Scientist: The surface this binder covers is mostly one helix of a NIPSNAP family protein from a Rhodospirillaceae bacterium, along with the residues on either side. The design is a helical minibinder of 78 residues.

The target sequence is: MIIDHRTYDFHPGKMKAWIDVYEKYALPLQKKYLGNFIGFFTTEVGPINQVTFMWGFQDAGDRERRRAEMEADPGWAEFARRSSELGALKQQTDKLIRPVSFSPIQ

The starting binder is: SREERAFEAWQGMSEEEKRRFLERVLERRYGPGNPVIEVIIEMMLEVKSASQFAQFAMDLGSRFLDELFAALEEERRR

The two are predicted to dock like this:
């Protein structure tokens, strides 16, 4: 499994509104098209205006195919419109990571 | 900034020019006749700022943002 690990930073006061938009408009499409949903987390201590979330795929090609299908769904454009209207996102970081042999997530 | 130049080029087009431009760019990405193209065009015609324009394109896909900005730079040079 390869893991798409995403870290999003938000302007203060805007994170909860973005999470609500994500849950309503993005998450159903991600569940429909993407692979294994690993988790979605807020930061309790540290950068409190930050979320981290992860989706698992078979490989980089599987990720590319599944994301292309999701991005062609008109609902994804609706999510993009609502997300951009909020002006909530300050920074987005993405990395592809792999579990080592002793990781409980495989 | 690239975002400001891209949005400036976009604002310099008439609505008809914007639609034809977006049809060319989006048809390369989604294939001709894909119904999502009209949905995206109508949404992009309502965008009001450079930052919203860039964020909308980025949320659709990072490759789309790059393709869109490159195509707008070509259009500006005409």
């Amino acid at each position: 499994m390869i893991i798409d690990h995403r870290t999003y930073d938000f302007h203060p006061g805007k994170m909860k509104a973005w999470i609500d938009v994500y849950e309503k408009y993005a998450l159903p499409l991600q569940k429909k098209y993407l692979g294994n949903f690993i988790g979605f987390f807020t930061t309790e201590v540290g950068p409190i205006n930050q979320v981290t979330f992860m989706w698992g795929f078979q490989d980089a090609g599987d990720r590319e195919r599944r994301r292309a299908e999701m991005e062609a769904d008109p609902g994804w454009a609706e999510f993009a419109r609502r997300s951009s209207e909020l002006g909530a996102l300050k920074q987005q970081t993405d990395k592809l990571i792999r579990p080592v042999s002793f990781s409980p997530i495989q | 900034s690239r975002e400001e130049r891209a949005f400036e080029a976009w604002q310099g087009m008439s609505e008809e020019e914007k639609r034809r431009f977006l049809e060319r760019v989006l048809e390369r990405r989604y294939g001709p006749g894909n119904p999502v193209i009209e949905v995206i065009i109508e949404m992009m015609l309502e965008v009001k700022s450079a930052s919203q324009f860039a964020q909308f394109a980025m949320d659709l896909g990072s490759r789309f943002l790059d393709e869109l900005f490159a195509a707008l730079e070509e259009e500006r040079r005409r």

Colleague: Target Ala77 and Ala80 lie in the middle of that surface, with Glu71 toward one end and Arg81, Ser84 and Leu89 toward the other. All the structures are computed, so every effect on binding is a prediction rather than a measurement.

Scientist: The first round is D59M. Asp59, in the binder's fourth helix, touches target Ala80 and hydrogen-bonds to Ser83, with a backbone bond to Trp76. Is this a gain-of-affinity change?

Colleague: Yes, predicted affinity improves, and this becomes the current lead. Met59 keeps the backbone bond and rests against target Tyr8, Phe79, Ala80 and Leu89. Target Gln92 trades a hydrogen bond with binder Gln55 for contact with Met58. Such a nonpolar site probably suits a neutral side chain better than a carboxylate.

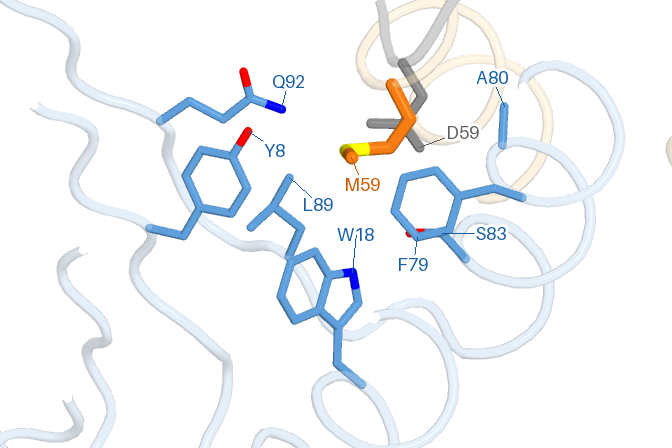
D59M is shown with the old side chain gray, the new one orange, and target residues including Tyr8, Phe79, Ala80 and Leu89 blue. Throughout, dashed lines are the polar contacts of just the one model drawn; the text follows the consensus of the predictions, so the two can differ.

Scientist: In the same helix, binder Gln55 touches target Ser84, Gly87 and Leu89, hydrogen-bonding to Leu89's backbone, while binder Met58 meets target Leu89 and Gln92. What happens to binding with Q55M/M58Q?

Colleague: It likely drops sharply, and no reliable binding arrangement emerges. Methionine cannot replace that hydrogen bond, though either change could be responsible.

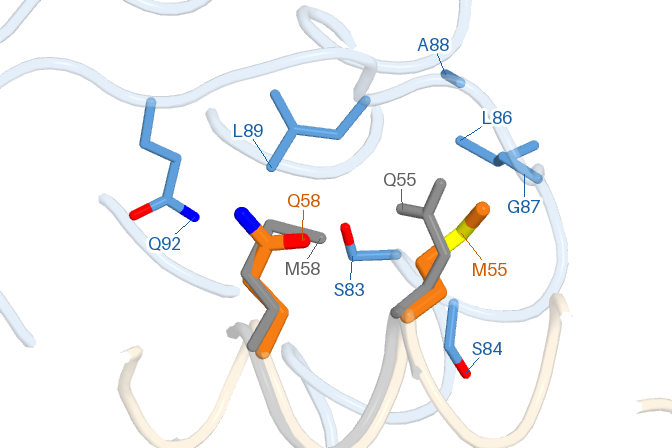
Q55M/M58Q is laid onto the earlier design's pose, beside target Ser84, Gly87, Leu89 and Gln92.

Scientist: Tyr30, in the binder's second helix, leans on target Ala72. Would Y30F make the binder better?

Colleague: Probably not; it looks worse, although Phe30 touches target Glu71 and Ala72. The missing hydroxyl may matter, since Tyr30 hydrogen-bonds to that glutamate's backbone in the starting model.

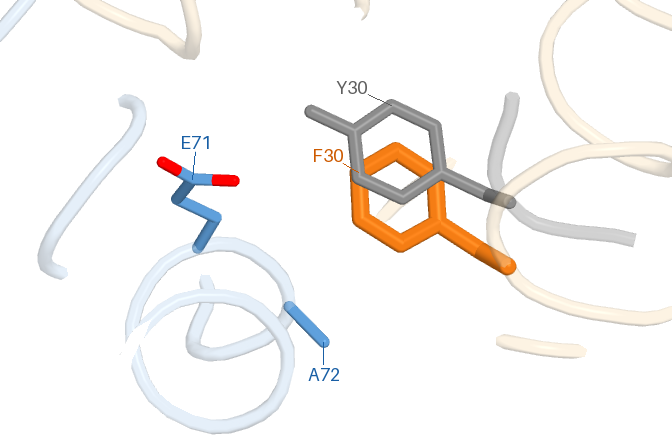
Y30F is shown beside target Glu71 and Ala72.

Scientist: Back in the fourth helix, binder Gln52 contacts target Ser84, and binder Phe56 covers target Ala80 and Arg81. Would you keep Q52S/F56Y or drop it?

Colleague: Drop it; predicted binding suffers badly, and the binder's placement becomes uncertain. A shorter side chain at 52 could lose contact, or a hydroxyl at 56 could be hard to bury. The two effects can't be separated here.

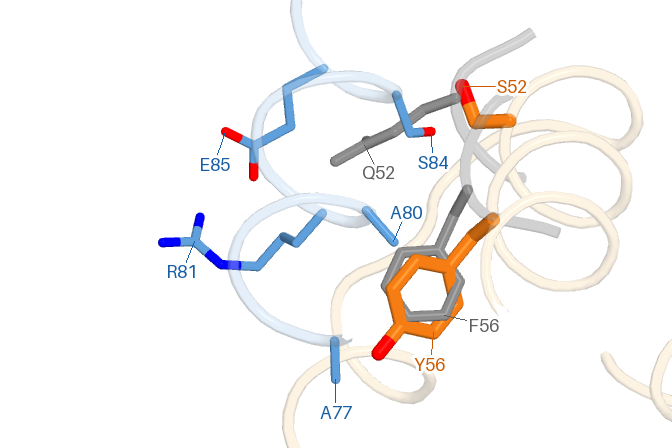
Q52S/F56Y appears with target Ala80, Arg81 and Ser84.

Scientist: Q55I alone replaces the binder glutamine that bonds to target Leu89's backbone. Does it gain affinity?

Colleague: No, it greatly reduces predicted affinity, leaving no convincing complex. Both variants lacking this amide fare badly, which suggests its hydrogen bond helps anchor the binder to the target's loop.

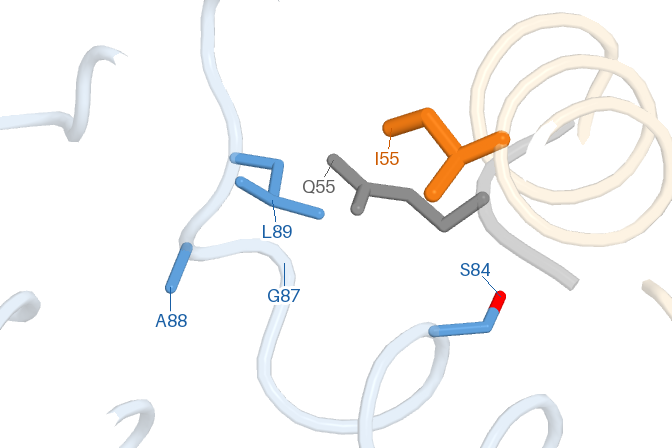
Q55I is shown near target Ser84, Gly87 and Leu89.

Scientist: Met43, in the binder's third helix, lies against target Ala77, Glu78 and Arg81. What happens to binding with M43R?

Colleague: It likely goes far down, with no dependable fit to the target. Repulsion from target Arg81 may outweigh any attraction to Glu78.

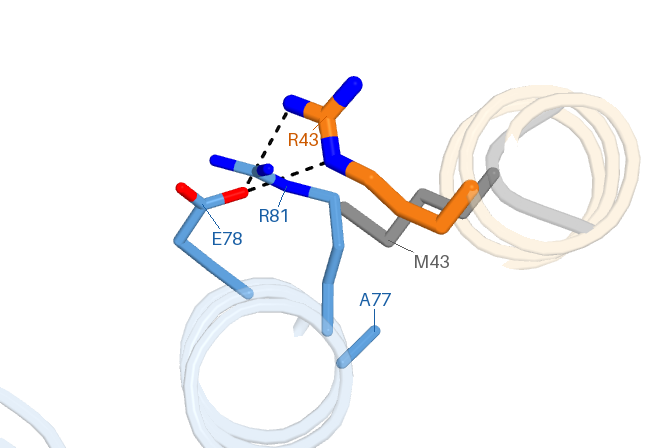
M43R appears beside target Ala77, Glu78 and Arg81.

Scientist: Would M43N, swapping that same methionine for a short amide, make the binder better?

Colleague: Probably not; it looks much worse. Asn43 touches and hydrogen-bonds to target Arg81 but gives up Ala77 and Glu78, and binder Leu60 loses target Ala80. One hydrogen bond may not repay the cost of taking a polar group out of water.

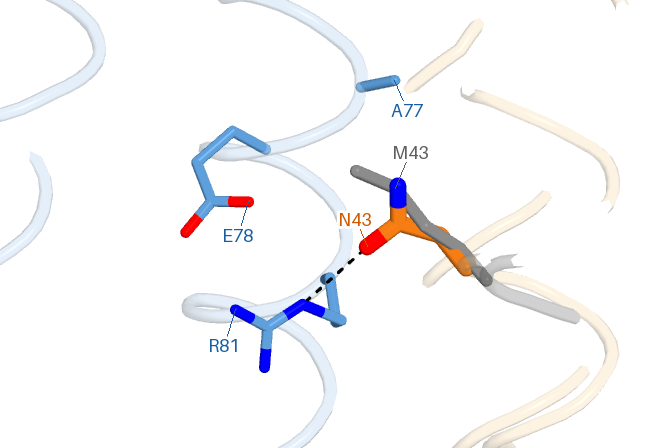
M43N is drawn with target Ala77, Glu78 and Arg81.

Scientist: Leu60, in the binder's fourth helix, sits over target Ala77 and Ala80, with a backbone hydrogen bond to Trp76. Would you keep L60F?

Colleague: Drop it; modelled binding suffers. Phe60 touches all three plus target Glu71, but the backbone bond disappears. Binder Tyr30 shifts from target Ala72 to bond with Glu71, and binder Met58 gains a backbone bond with target Gln92. Despite the added contacts, the ring may be too bulky to sit comfortably.

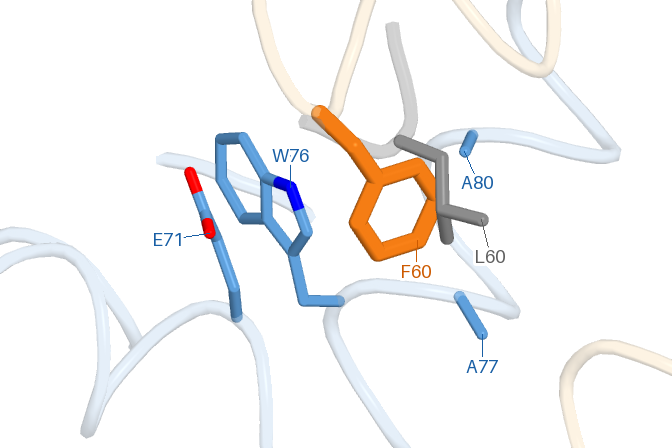
L60F is shown among target Glu71, Trp76, Ala77 and Ala80.

Scientist: Val39, in the binder's third helix, touches target Pro74. Is V39L a gain-of-affinity change?

Colleague: No, predicted affinity is about the same, so Val39 stays. Leucine meets the same proline, and its extra carbon apparently adds little.

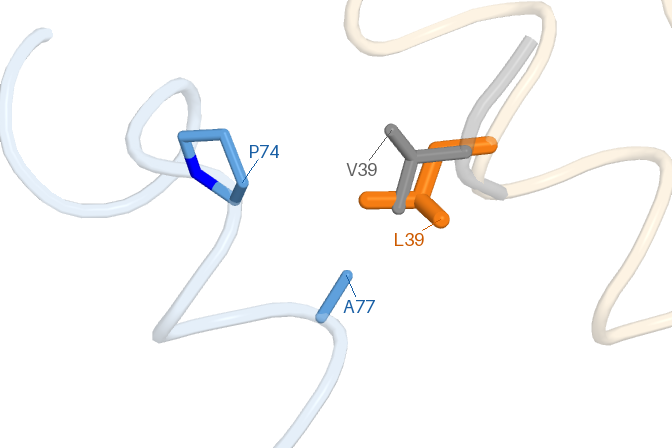
V39L appears near target Pro74 and Ala77.

Scientist: What happens to binding with F56W, which enlarges the binder's ring over target Ala80 and Arg81?

Colleague: It likely falls steeply, and the binder finds no trustworthy position. Together with the earlier variant containing tyrosine, this suggests little room for a larger or more polar ring.

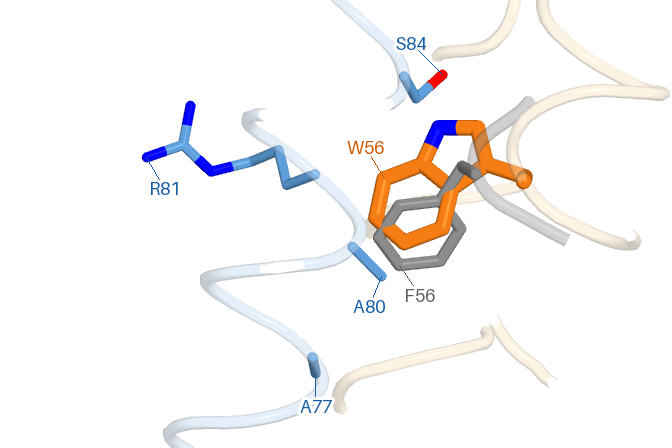
F56W is drawn beside target Ala77, Ala80, Arg81 and Ser84.

Scientist: Binder Gln52 rests on target Ser84. Would Q52F make the binder better?

Colleague: Probably not; it looks worse. Phe52 reaches target Ser84 and Glu85, and binder Phe56 adds a backbone hydrogen bond with that serine. These contacts don't explain the decline.

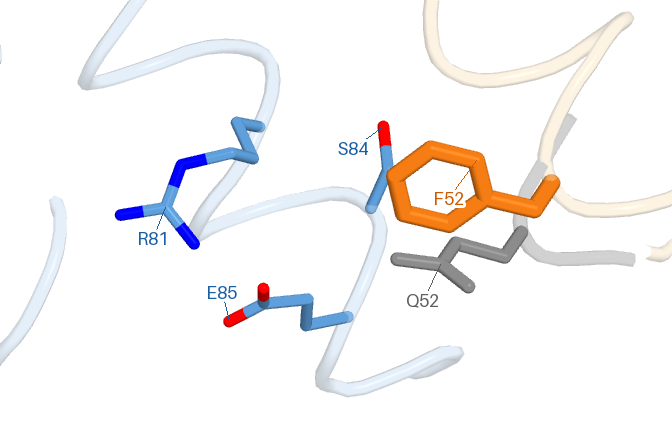
Q52F is shown with target Arg81, Ser84 and Glu85.

Scientist: Binder Met59 sits among target Tyr8, Phe79, Ala80 and Leu89. Would you keep M59Q or drop it?

Colleague: Either way; predicted binding hardly shifts, and the current lead retains methionine. Gln59 preserves the backbone bond to target Trp76 and most of the packing, exchanging target Tyr8 for Ser83. So the earlier gain probably reflects a longer, uncharged side chain more than methionine specifically.

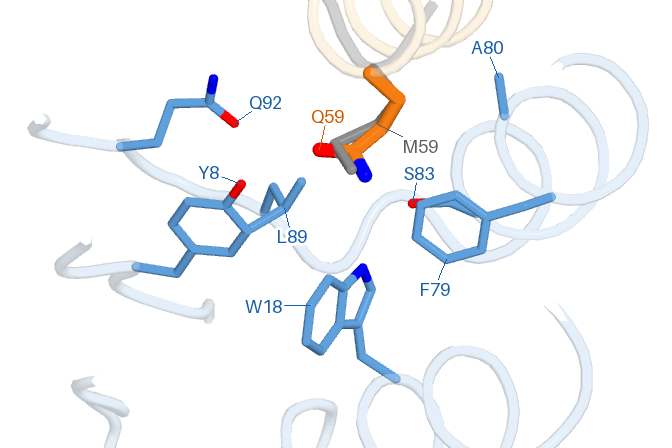
M59Q appears among target Tyr8, Phe79, Ala80, Ser83 and Leu89.

Scientist: M43V shortens the binder side chain spanning target Ala77, Glu78 and Arg81. Does affinity rise?

Colleague: No, computed affinity is essentially unchanged, and Met43 stays for this round. Valine touches only target Arg81, as asparagine does, yet is tolerated. Being nonpolar seems to matter more here than reach.

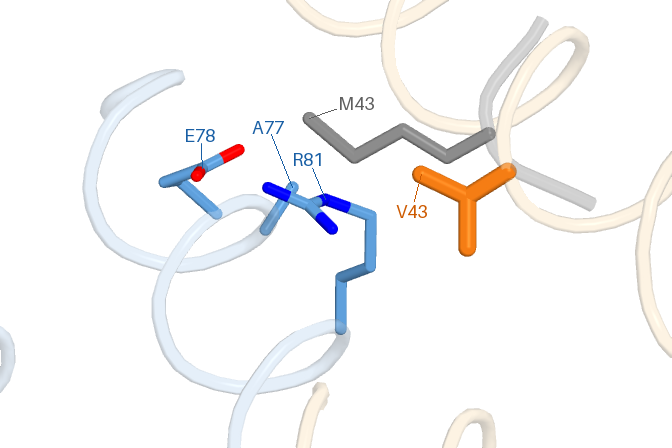
M43V is shown beside target Ala77, Glu78 and Arg81.

Scientist: Asn34, in a binder loop, just grazes target Ala72. What happens to binding with N34K?

Colleague: It likely goes up, and N34K joins D59M in the current lead. Lys34 makes no lasting contact with the target, so direct interactions don't account for the gain. An effect on loop shape or longer-range charge attraction is possible.

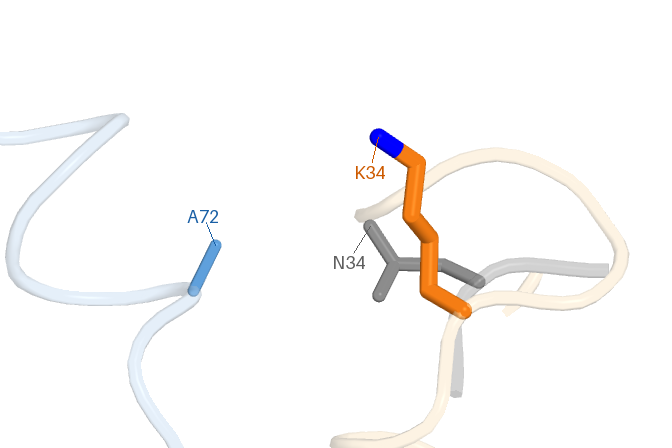
N34K is drawn with target Ala72.

Scientist: Binder Met43 still contacts target Ala77, Glu78 and Arg81, while Ser51, in the binder's fourth helix, has no regular target partner. Would M43A/S51E make the binder better?

Colleague: Probably, yes, and both changes carry forward. Ala43 touches target Arg81, and Glu51 brushes target His11 and Leu89. Binder Val39 gains target Ala77, although binder Gln55 loses target Gly87 and binder Glu46 approaches the similarly charged target Glu85. Alanine may let the helices settle closer, but neither change can be credited alone.

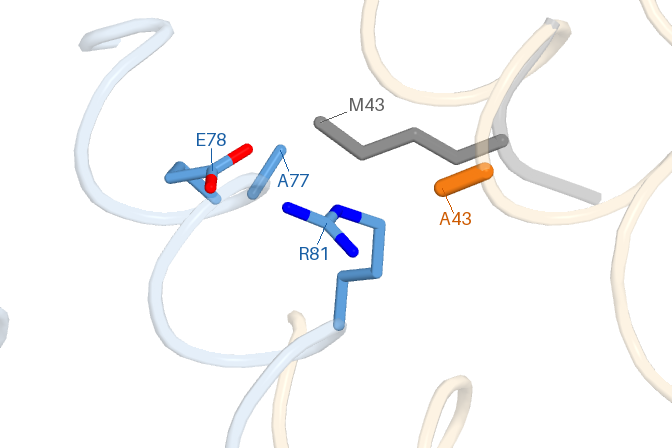
M43A appears with target Ala77, Glu78 and Arg81.

Scientist: Binder Glu51 only skims target His11 and Leu89. Would you keep E51I?

Colleague: Drop it; predicted binding suffers greatly. Ile51 has no consistent target contact. Losing a polar partner for the histidine may contribute, though so light a contact hardly explains so large a fall.

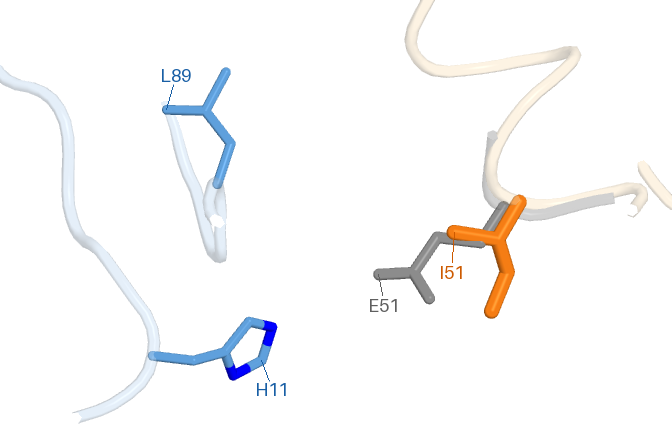
E51I is shown with target His11 and Leu89.

Scientist: Binder Ala43 now sits against target Arg81. Is A43R a gain-of-affinity change?

Colleague: No, expected affinity plunges, and again no credible complex forms with arginine here. A long, positive side chain probably conflicts with target Arg81.

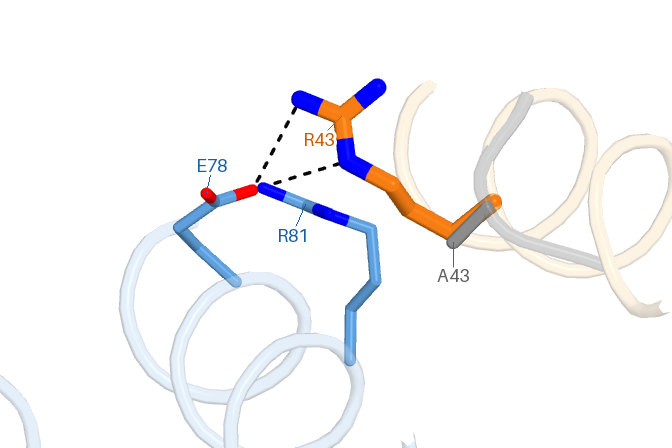
A43R is drawn beside target Glu78 and Arg81.

Scientist: What happens to binding with E51D, which shortens the binder's acid near target His11 and Leu89?

Colleague: It likely stays put, so Glu51 remains. Aspartate, like isoleucine, lacks a persistent target contact, yet it is tolerated. That points toward charge or polarity mattering more than a precise fit.

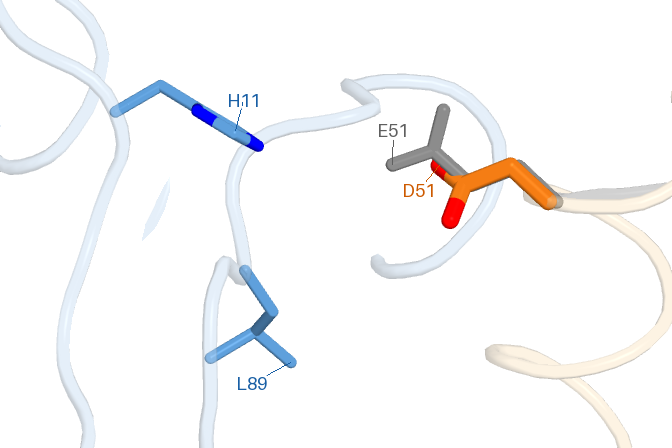
E51D appears with target His11 and Leu89.

Scientist: Binder Leu60 still covers target Ala77 and Ala80 and has its backbone bond to Trp76. Would L60I make the binder better?

Colleague: Probably, yes, and it becomes the current lead. Ile60 keeps both alanine contacts without that bond, while Arg63, in the binder's fifth helix, gains a salt bridge with target Glu64. Different branching at the same size may seat this region better, where phenylalanine adds bulk.

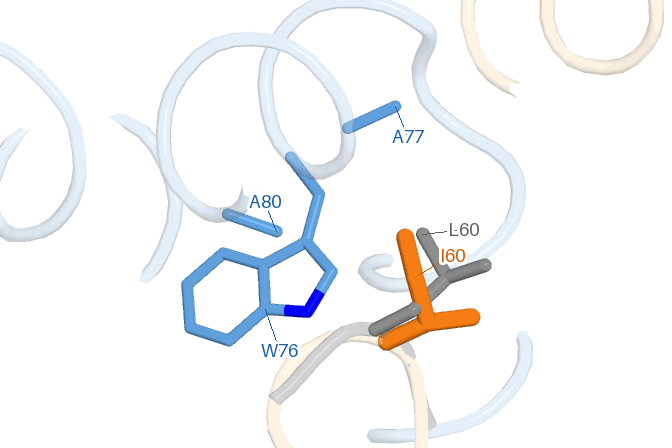
L60I is shown beside target Trp76, Ala77 and Ala80.

Scientist: Which design is best overall?

Colleague: The one carrying N34K/M43A/S51E/D59M/L60I. It is predicted to be far better than the starting binder, with a confidently modelled interface in which binder Glu51 now hydrogen-bonds to target His11.

Its sequence is: SREERAFEAWQGMSEEEKRRFLERVLERRYGPGKPVIEVIIEAMLEVKSAEQFAQFAMMIGSRFLDELFAALEEERRR

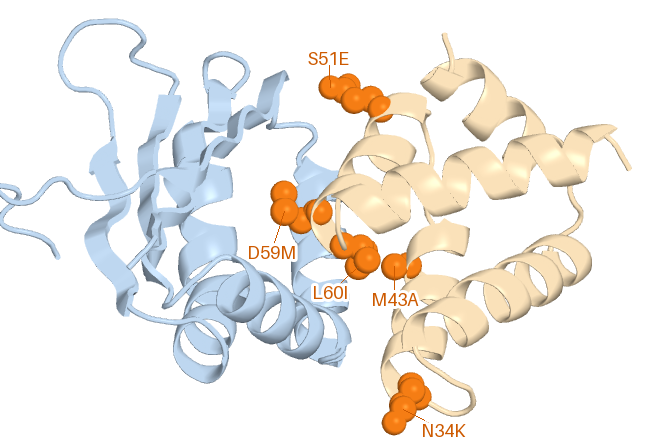
The whole final complex shows the target in pale blue, the binder in pale orange, and side chains that differ from the start as orange spheres.

Scientist: So what does this target want from a binder?

Colleague: The predictions favor closely fitted nonpolar side chains over target Ala77 and Ala80, supplied by binder Phe56 and Ile60. They favor a long, neutral residue at binder position 59, methionine or glutamine, reaching target Phe79. Position 43, facing target Arg81, does best when nonpolar, and it can be small.

Around that core, they favor polar partners: binder Gln55 for the backbone of target Leu89, binder Tyr30 for the backbone of target Glu71, and an acid at binder position 51. Binder Arg29 and Arg63 form modelled salt bridges with target Glu71 and Glu64, though neither arginine is varied. Binder Lys34 is favored for reasons that remain unclear.

The choices to avoid on the binder, as predicted, are arginine or asparagine at 43, isoleucine at 51 or 55, aspartate at 59, tryptophan at 56, and phenylalanine at 30, 52 or 60. Each of those phenylalanines touches more target residues than the side chain it replaces and still fares worse, so matching shape and polarity appears to count for more than adding contacts.